# Nanobody substitutions against a Rap1a immunity protein domain

The target was a Rap1a immunity protein domain-containing protein from Methylophaga sp.

Target sequence: MIGYTVSLDKICLLSLLIMPLTANSASTYSGDSLHKIYLEMRYLYQIGIDIHQRYDFSDPAQISACTFEVGHNATRAKNLIGATNRIEYPDKKALIASAWAVYACSNCKGETSACDSIPEQLKQIRNVIKEQRQTSEKD

Starting nanobody, numbered sequentially along the chain: EVQLVESGGGLVQAGGSLGLSCSASGLDFRFDFPGWYRQAPGKQREFVARIFFDGRTYYADTVKGRFTISRDNAKNTVYLQMNSLKPEDTAVYYCSSIGDDLRLYWGQGTLVTVSS

Computed backbone of the complex, before any changes:
Amino acid sequence: MIGYTVSLDKICLLSLLIMPLTANSASTYSGDSLHKIYLEMRYLYQIGIDIHQRYDFSDPAQISACTFEVGHNATRAKNLIGATNRIEYPDKKALIASAWAVYACSNCKGETSACDSIPEQLKQIRNVIKEQRQTSEKD
Amino acid sequence: EVQLVESGGGLVQAGGSLGLSCSASGLDFRFDFPGWYRQAPGKQREFVARIFFDGRTYYADTVKGRFTISRDNAKNTVYLQMNSLKPEDTAVYYCSSIGDDLRLYWGQGTLVTVSS
């Protein structure tokens, strides 16, 4: 979601009061890193499995209803893909592929099979985050 | 093990208000995306409201302006405040969230009945 620079329509949390004021310039990625990417992927995955259970994508009327409900998430998914391109990560190609998979999975006309690989991809990312946090807290 | 427990349902007159809560164990709502859904008898379960980790909220058009989702991180609980209730809001209300195992979890539901 490239829209992280201005995506917020509610005053909440970390990006609101002062975030545009950081010298971390065009992207505001200081400290927001892998953990925020993981949470965005989890959200989009939840959307994807939910809409595939509730909507019949062979029916144009249901595609329209689905798009009305969740279509605003397309910008979030595009910004997520951008964020994965900019972050350091051991298997960066796998991380970027995960972002494209959640984009396809959370799309009202996407193939359900795009969702299949996401659980394993997210599990690996979560394990990296947990190891980093445990090491940090000891220090 | 993950558990979601809804409470606060009951009978209320049209125009009235009711607050629902959903308590979680095995999930940490600070890092999850709990939402409310509802299902009237014989109908498909429909989306009601969702709250993000960063506080952004989304509502179904049918409840926008009348319902408010919120959370209390200290209690690991998400709330749904329902105002200006209508008979068509009568349904079983479910809390849902994705767990660390990436499975979608549902509570057992709480019944809201709105009488005219």

All structures and binding outcomes described here were computed rather than measured.

## Step 1: R56D and L102I

R56D and L102I together came out behind the starting nanobody in the prediction. The binder's Arg56, in CDR2, had sat near the similarly charged target Arg76, while Leu102 in CDR3 lay against target Arg42, Pro119 and Leu122. An aspartate might have relieved the repulsion, but the variant could not be placed reliably, and neither substitution could be blamed individually.

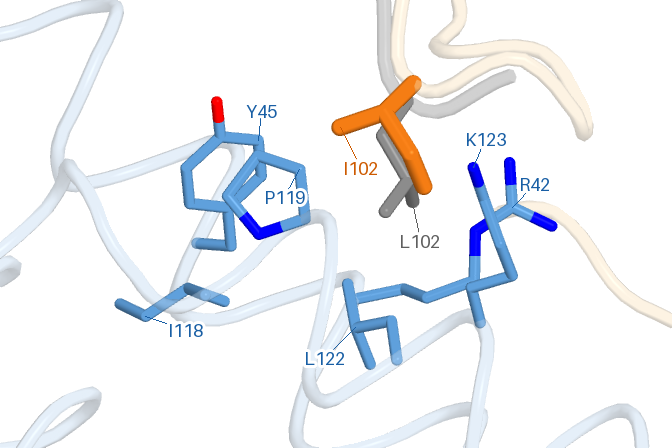
L102I near target Arg42, Pro119 and Leu122, with the old side chain in gray, the new one in orange and target residues in blue. Here and below, any dashes link polar atoms that lie close in one sampled model; the description keeps to bonds found in a majority of the models.

## Step 2: F31L and G55N

With F31L and G55N, predicted affinity fell. Phe31 in CDR1 had rested on target His35 and Leu39, whereas Gly55 in CDR2 had no lasting contact. No dependable binding geometry emerged. Losing the aromatic surface or the glycine's backbone freedom could each have mattered.

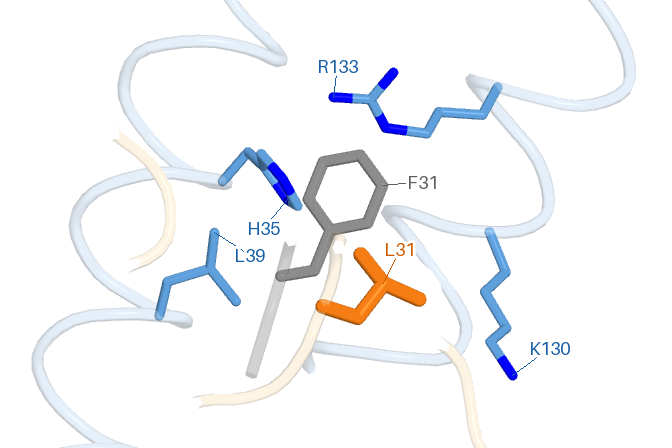
F31L beside target His35 and Leu39.

## Step 3: Y58K

Y58K was predicted to be damaging. The CDR2 tyrosine had leaned against target His72, and the lysine variant found no convincing placement. A flexible, positive side chain may have been a poor fit so close to target Arg76.

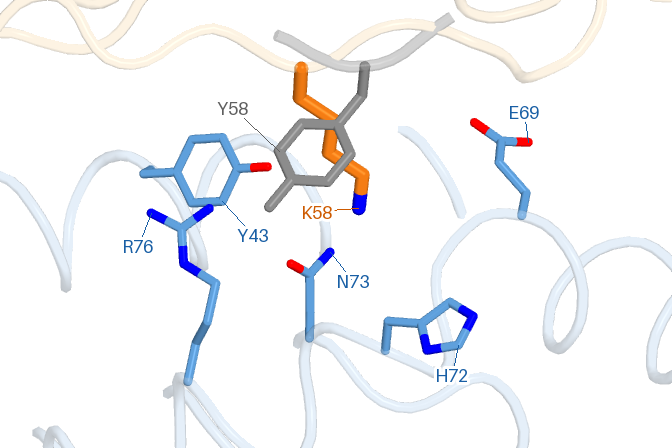
Y58K with target Glu69, His72 and Arg76.

## Step 4: I98L

I98L made the modelled interaction much stronger. The binder's Ile98, in CDR3, had touched target Tyr45 and Gln46 and formed a backbone hydrogen bond to Arg42. Leucine kept all of this and also settled against Arg42.

The two side chains are the same size, but leucine branches one carbon farther from the backbone, which probably let it fit this surface more closely. The variant became the parent sequence.

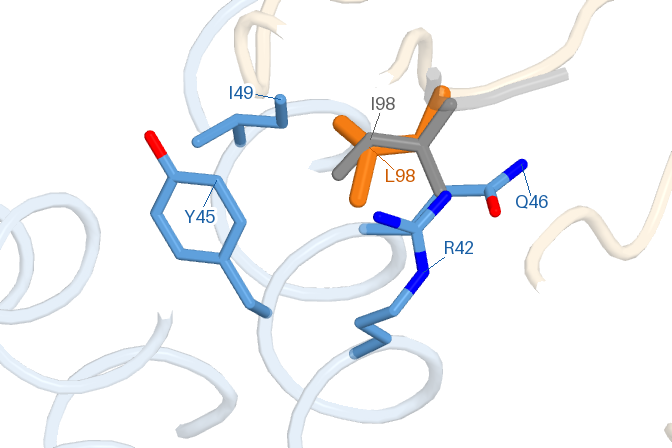
I98L among target Arg42, Tyr45 and Gln46.

## Step 5: L104F

Predicted affinity dropped sharply with L104F. Leu104 in CDR3 had fitted against target Gln46, Ile49 and Asp50, and with phenylalanine the model gave no trustworthy complex. The larger, rigid ring may have needed more room than this helix face offered.

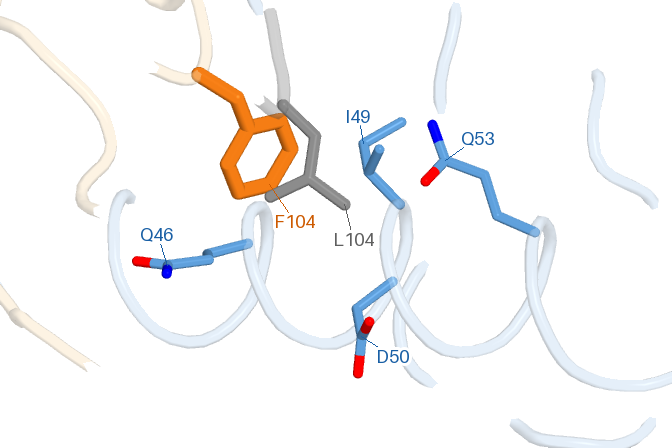
L104F facing target Gln46, Ile49 and Asp50.

## Step 6: F33N

F33N came out far ahead in the prediction. Phe33 in CDR1 had pressed against target Arg42 and Tyr43, with a backbone hydrogen bond to Gln46. Asparagine retained the Tyr43 contact and that bond but gave up Arg42.

Elsewhere, the binder's Phe31 lost a backbone hydrogen bond to Arg42, its Arg50 lost both a contact with target Ile47 and a salt bridge to Asp50, and its Asp54 approached the like-charged target Glu40. These changes did not explain the gain, though a small polar residue may have suited the surroundings of Gln46 better than a bulky ring. F33N joined I98L in the parent sequence.

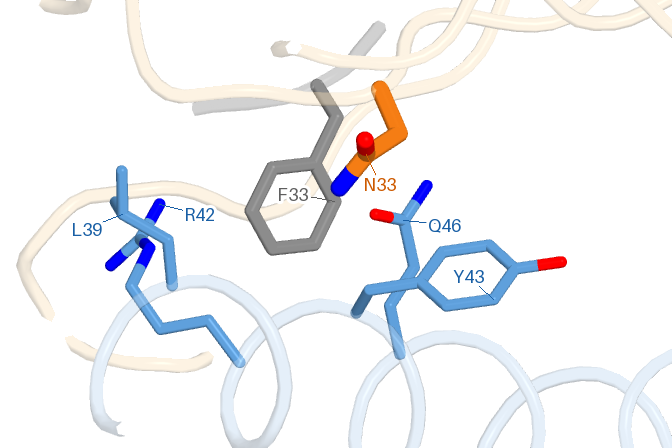
F33N next to target Arg42, Tyr43 and Gln46.

## Step 7: R56K and L102N

The modelled interaction weakened with R56K and L102N. Lysine preserved the positive charge near target Arg76, and asparagine still reached target Pro119 and Leu122. The binder's Arg50 regained Ile47 and its salt bridge to Asp50, while also nearing the positive target Arg54. A short amide may have covered the proline and leucine poorly, but the pairing left the cause open.

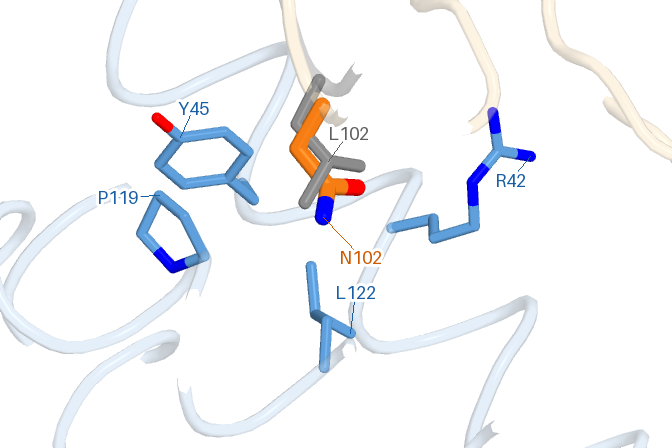
L102N alongside target Pro119 and Leu122.

## Step 8: S96F

S96F was predicted to be severely damaging. The small CDR3 serine had only grazed target Gln46, and the variant could not be positioned with confidence. A phenylalanine here probably crowded either the target or neighbouring binder residues, so a faint contact did not necessarily mean spare room.

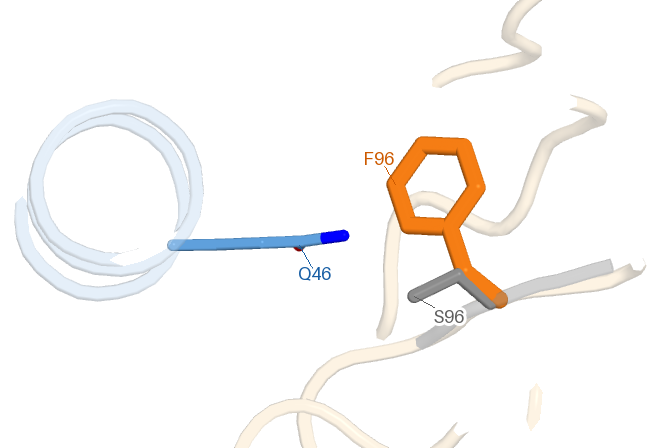
S96F near target Gln46, with the variant laid onto the earlier design's pose.

## Step 9: R56N

R56N was predicted to be tolerated, with essentially no change. It removed the binder's positive charge near target Arg76, and the asparagine made no persistent contact. The binder's Asp54 formed a salt bridge with Arg76, yet this tidier charge arrangement brought no predicted advantage. The parent sequence kept Arg56.

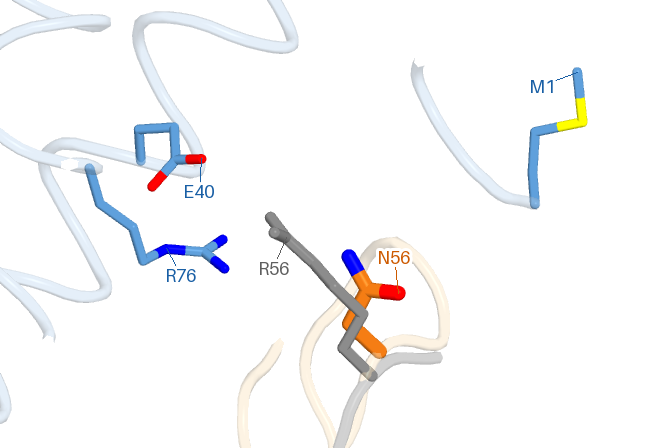
R56N with target Glu40 and Arg76.

## Step 10: N33F and Y58S

Combining N33F with Y58S put the design far behind in the prediction. The restored Phe33 touched target Leu39, Arg42 and Tyr43 and kept the backbone bond to Gln46, while Ser58 only brushed His72. The binder's Arg50 recovered Ile47 and Asp50 and neared target Arg54, and its Phe53 and Asp54 drew away from target Glu40.

Step 6 had already favored asparagine at position 33, so the reversal probably contributed. The serine's share could not be separated out.

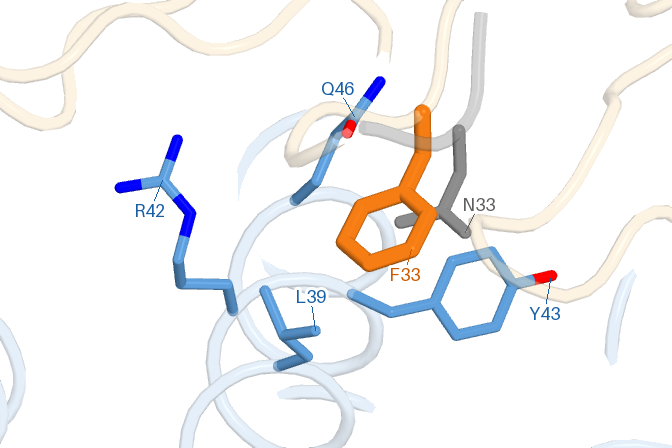
N33F amid target Leu39, Arg42, Tyr43 and Gln46.

## Step 11: R50L and G99E

R50L with G99E lowered predicted affinity steeply. In the parent sequence, Arg50 in CDR2 lay along target Tyr43, and Gly99 in CDR3 skimmed Arg42. No reliable complex was obtained. Leucine removed a long, charged side chain, and glutamate added bulk where the loop may have needed glycine, so either could have been responsible.

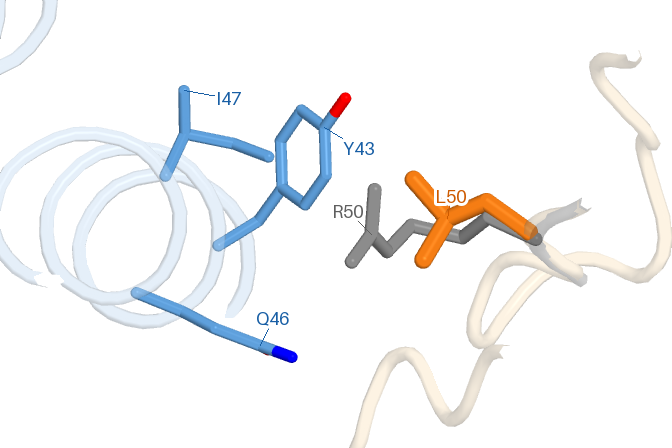
R50L by target Tyr43, Gln46 and Ile47, with the variant laid onto the earlier design's pose.

## Step 12: F52A and F53Y

The CDR2 pair F52A and F53Y was predicted to be advantageous. Phe52 had contacted target Tyr43 and Arg76, and alanine kept only Tyr43. Phe53 had rested against target Leu39 and Glu40. Tyrosine held on to both, reached Tyr43 and added a hydrogen bond to Glu40. The binder's Arg50 again touched Ile47 and paired with Asp50, close to target Arg54.

A hydroxyl is a natural partner for a glutamate, and trimming position 52 may have made room for the neighbouring ring, although neither substitution was tried alone. Both entered the parent sequence.

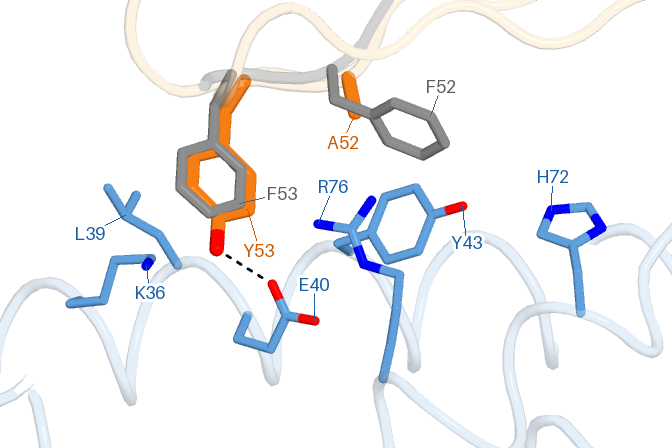
F53Y and F52A with target Leu39, Glu40, Tyr43 and Arg76.

## Step 13: Y53G

Y53G weakened the modelled interaction. Glycine gave up the tyrosine's contacts with target Leu39, Glu40 and Tyr43, including the hydrogen bond. The binder's Asp54 also moved away from Glu40, but any relief from repulsion was apparently too small to make up for the missing side chain.

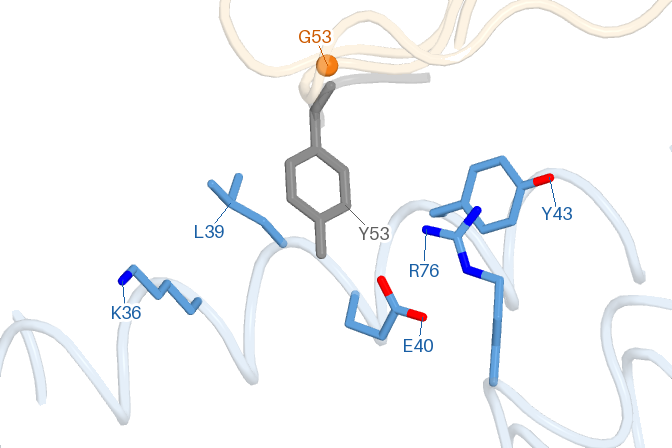
Y53G opposite target Leu39, Glu40 and Tyr43.

## Step 14: Y53E

Predicted affinity fell with Y53E. Of the tyrosine's target partners, glutamate retained only Leu39. The binder's Asn33 also lost a hydrogen bond to target Gln46, and its Asp54 withdrew from Glu40. A carboxylate would normally be unable to donate a hydrogen bond to Glu40 and would repel it, a plausible reason for the decline.

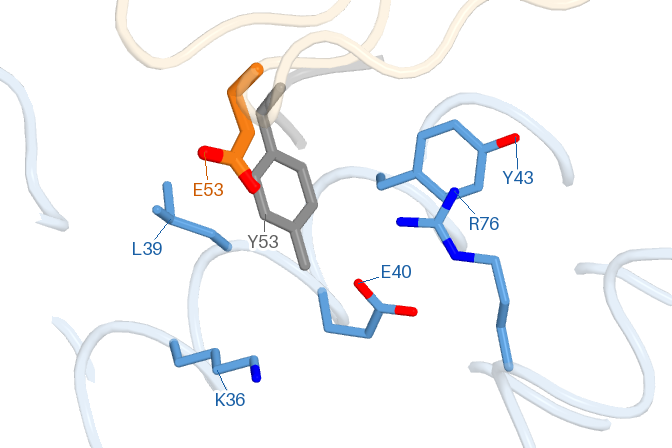
Y53E close to target Leu39 and Glu40.

## Step 15: Y53H

Y53H came out level with the parent sequence in the prediction. Histidine lost target Tyr43 but stayed against Leu39 and hydrogen-bonded to both Glu40 and the Leu39 backbone. The binder's Asn33 lost a hydrogen bond to Gln46 here too, without evident cost. A ring able to donate a hydrogen bond seemed to be the feature that histidine and tyrosine usefully shared. Tyr53 stayed.

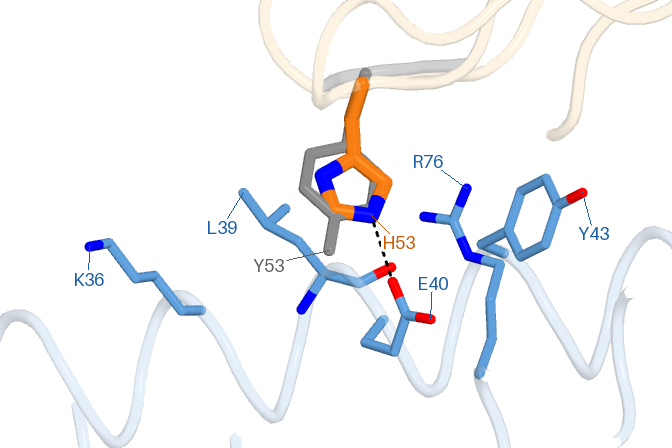
Y53H against target Leu39, Glu40 and Tyr43.

## Step 16: L102K

L102K left predicted affinity about where it was. Lysine maintained the leucine's contacts with target Pro119 and Leu122 and added Tyr45, while the binder's Phe31 regained its backbone bond to Arg42. However, the new charge sat near target Arg42 and Arg126. Lysine's hydrocarbon stem probably stood in for leucine, with repulsion offsetting the additions. Leu102 was retained.

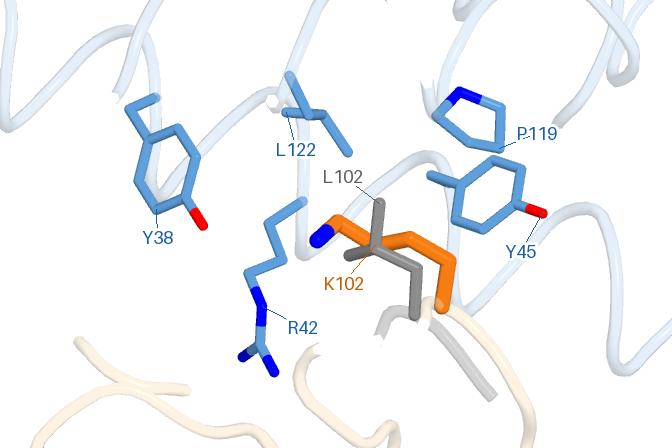
L102K surrounded by target Arg42, Tyr45, Pro119 and Leu122.

## Step 17: Y53L and D54N

The modelled interaction became much weaker with Y53L and D54N. Leucine touched only target Leu39, losing Tyr43 and the hydrogen bond to Glu40. In the parent sequence, Asp54 formed a salt bridge with target Arg76 despite lying near Glu40, whereas asparagine had no stable partner.

The binder's Ala52 also left Tyr43, its Arg56 moved away from Arg76, and its Asp100 gained a backbone hydrogen bond to target Arg126. CDR2 appeared to have loosened as a whole, though the loss could not be divided between the substitutions.

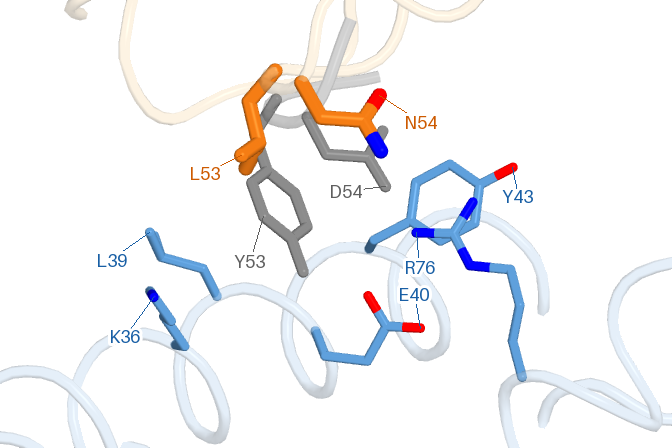
Y53L and D54N with target Leu39, Glu40, Tyr43 and Arg76.

## Step 18: Y58N

Y58N was predicted to be tolerated, neither helping nor hurting appreciably. Tyr58 had rested on target His72 and hydrogen-bonded to Arg76. Asparagine kept His72 and bonded to the backbone of Glu69 instead. This exchange suggested that a neutral polar side chain could do the job without a ring. The parent sequence was left unchanged.

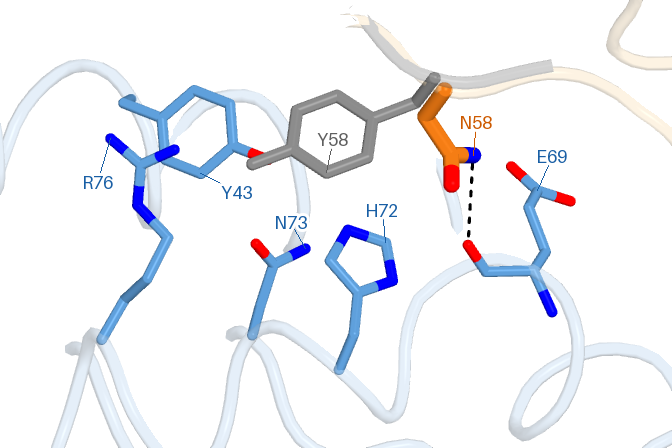
Y58N beside target Glu69, His72 and Arg76.

## The final design

The best design was the one from step 12, carrying F33N, F52A, F53Y and I98L. It came out far ahead of the starting nanobody in the prediction, with a confidently modelled interface.

Final sequence: EVQLVESGGGLVQAGGSLGLSCSASGLDFRFDNPGWYRQAPGKQREFVARIAYDGRTYYADTVKGRFTISRDNAKNTVYLQMNSLKPEDTAVYYCSSLGDDLRLYWGQGTLVTVSS

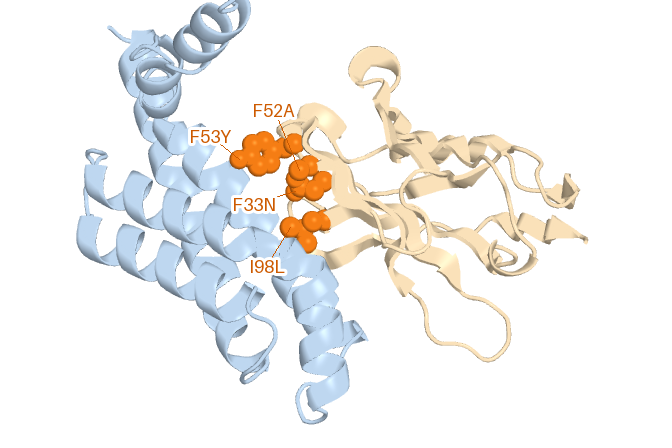
The final complex, with the target in pale blue, the binder in pale orange and the side chains that differ from the start as orange spheres.

## What this target wants from a binder

The predictions favored a close fit along the target helix running from His35 to Arg54. The clearest preferences were for leucine at binder position 98, against Arg42, Tyr45 and Gln46, and for asparagine at 33, beside Tyr43 and Gln46. Position 53 did best with a ring that donated a hydrogen bond to Glu40, either tyrosine or histidine, in designs with alanine at 52.

Around these positions, the binder's Phe31 covered target His35 and Leu39, and its Leu104 met Gln46, Ile49 and Asp50. Binder Asp32 and Asp100 paired with target Arg42, Asp54 with Arg76, and Arg50 with Asp50, although that last bridge came and went without tracking the outcomes. Framework residues Tyr37, Phe47 and Asp61 contacted target Asp50, Glu69 and Phe68 respectively, but were never varied.

The predictions allowed asparagine at binder position 56 or 58 and lysine at 102. They disfavored phenylalanine at 33, 96 and 104, lysine at 58, and glycine or glutamate at 53. Overall, they rewarded side chains of suitable shape with well-placed hydrogen bonds more than added bulk or the removal of a like-charge pair.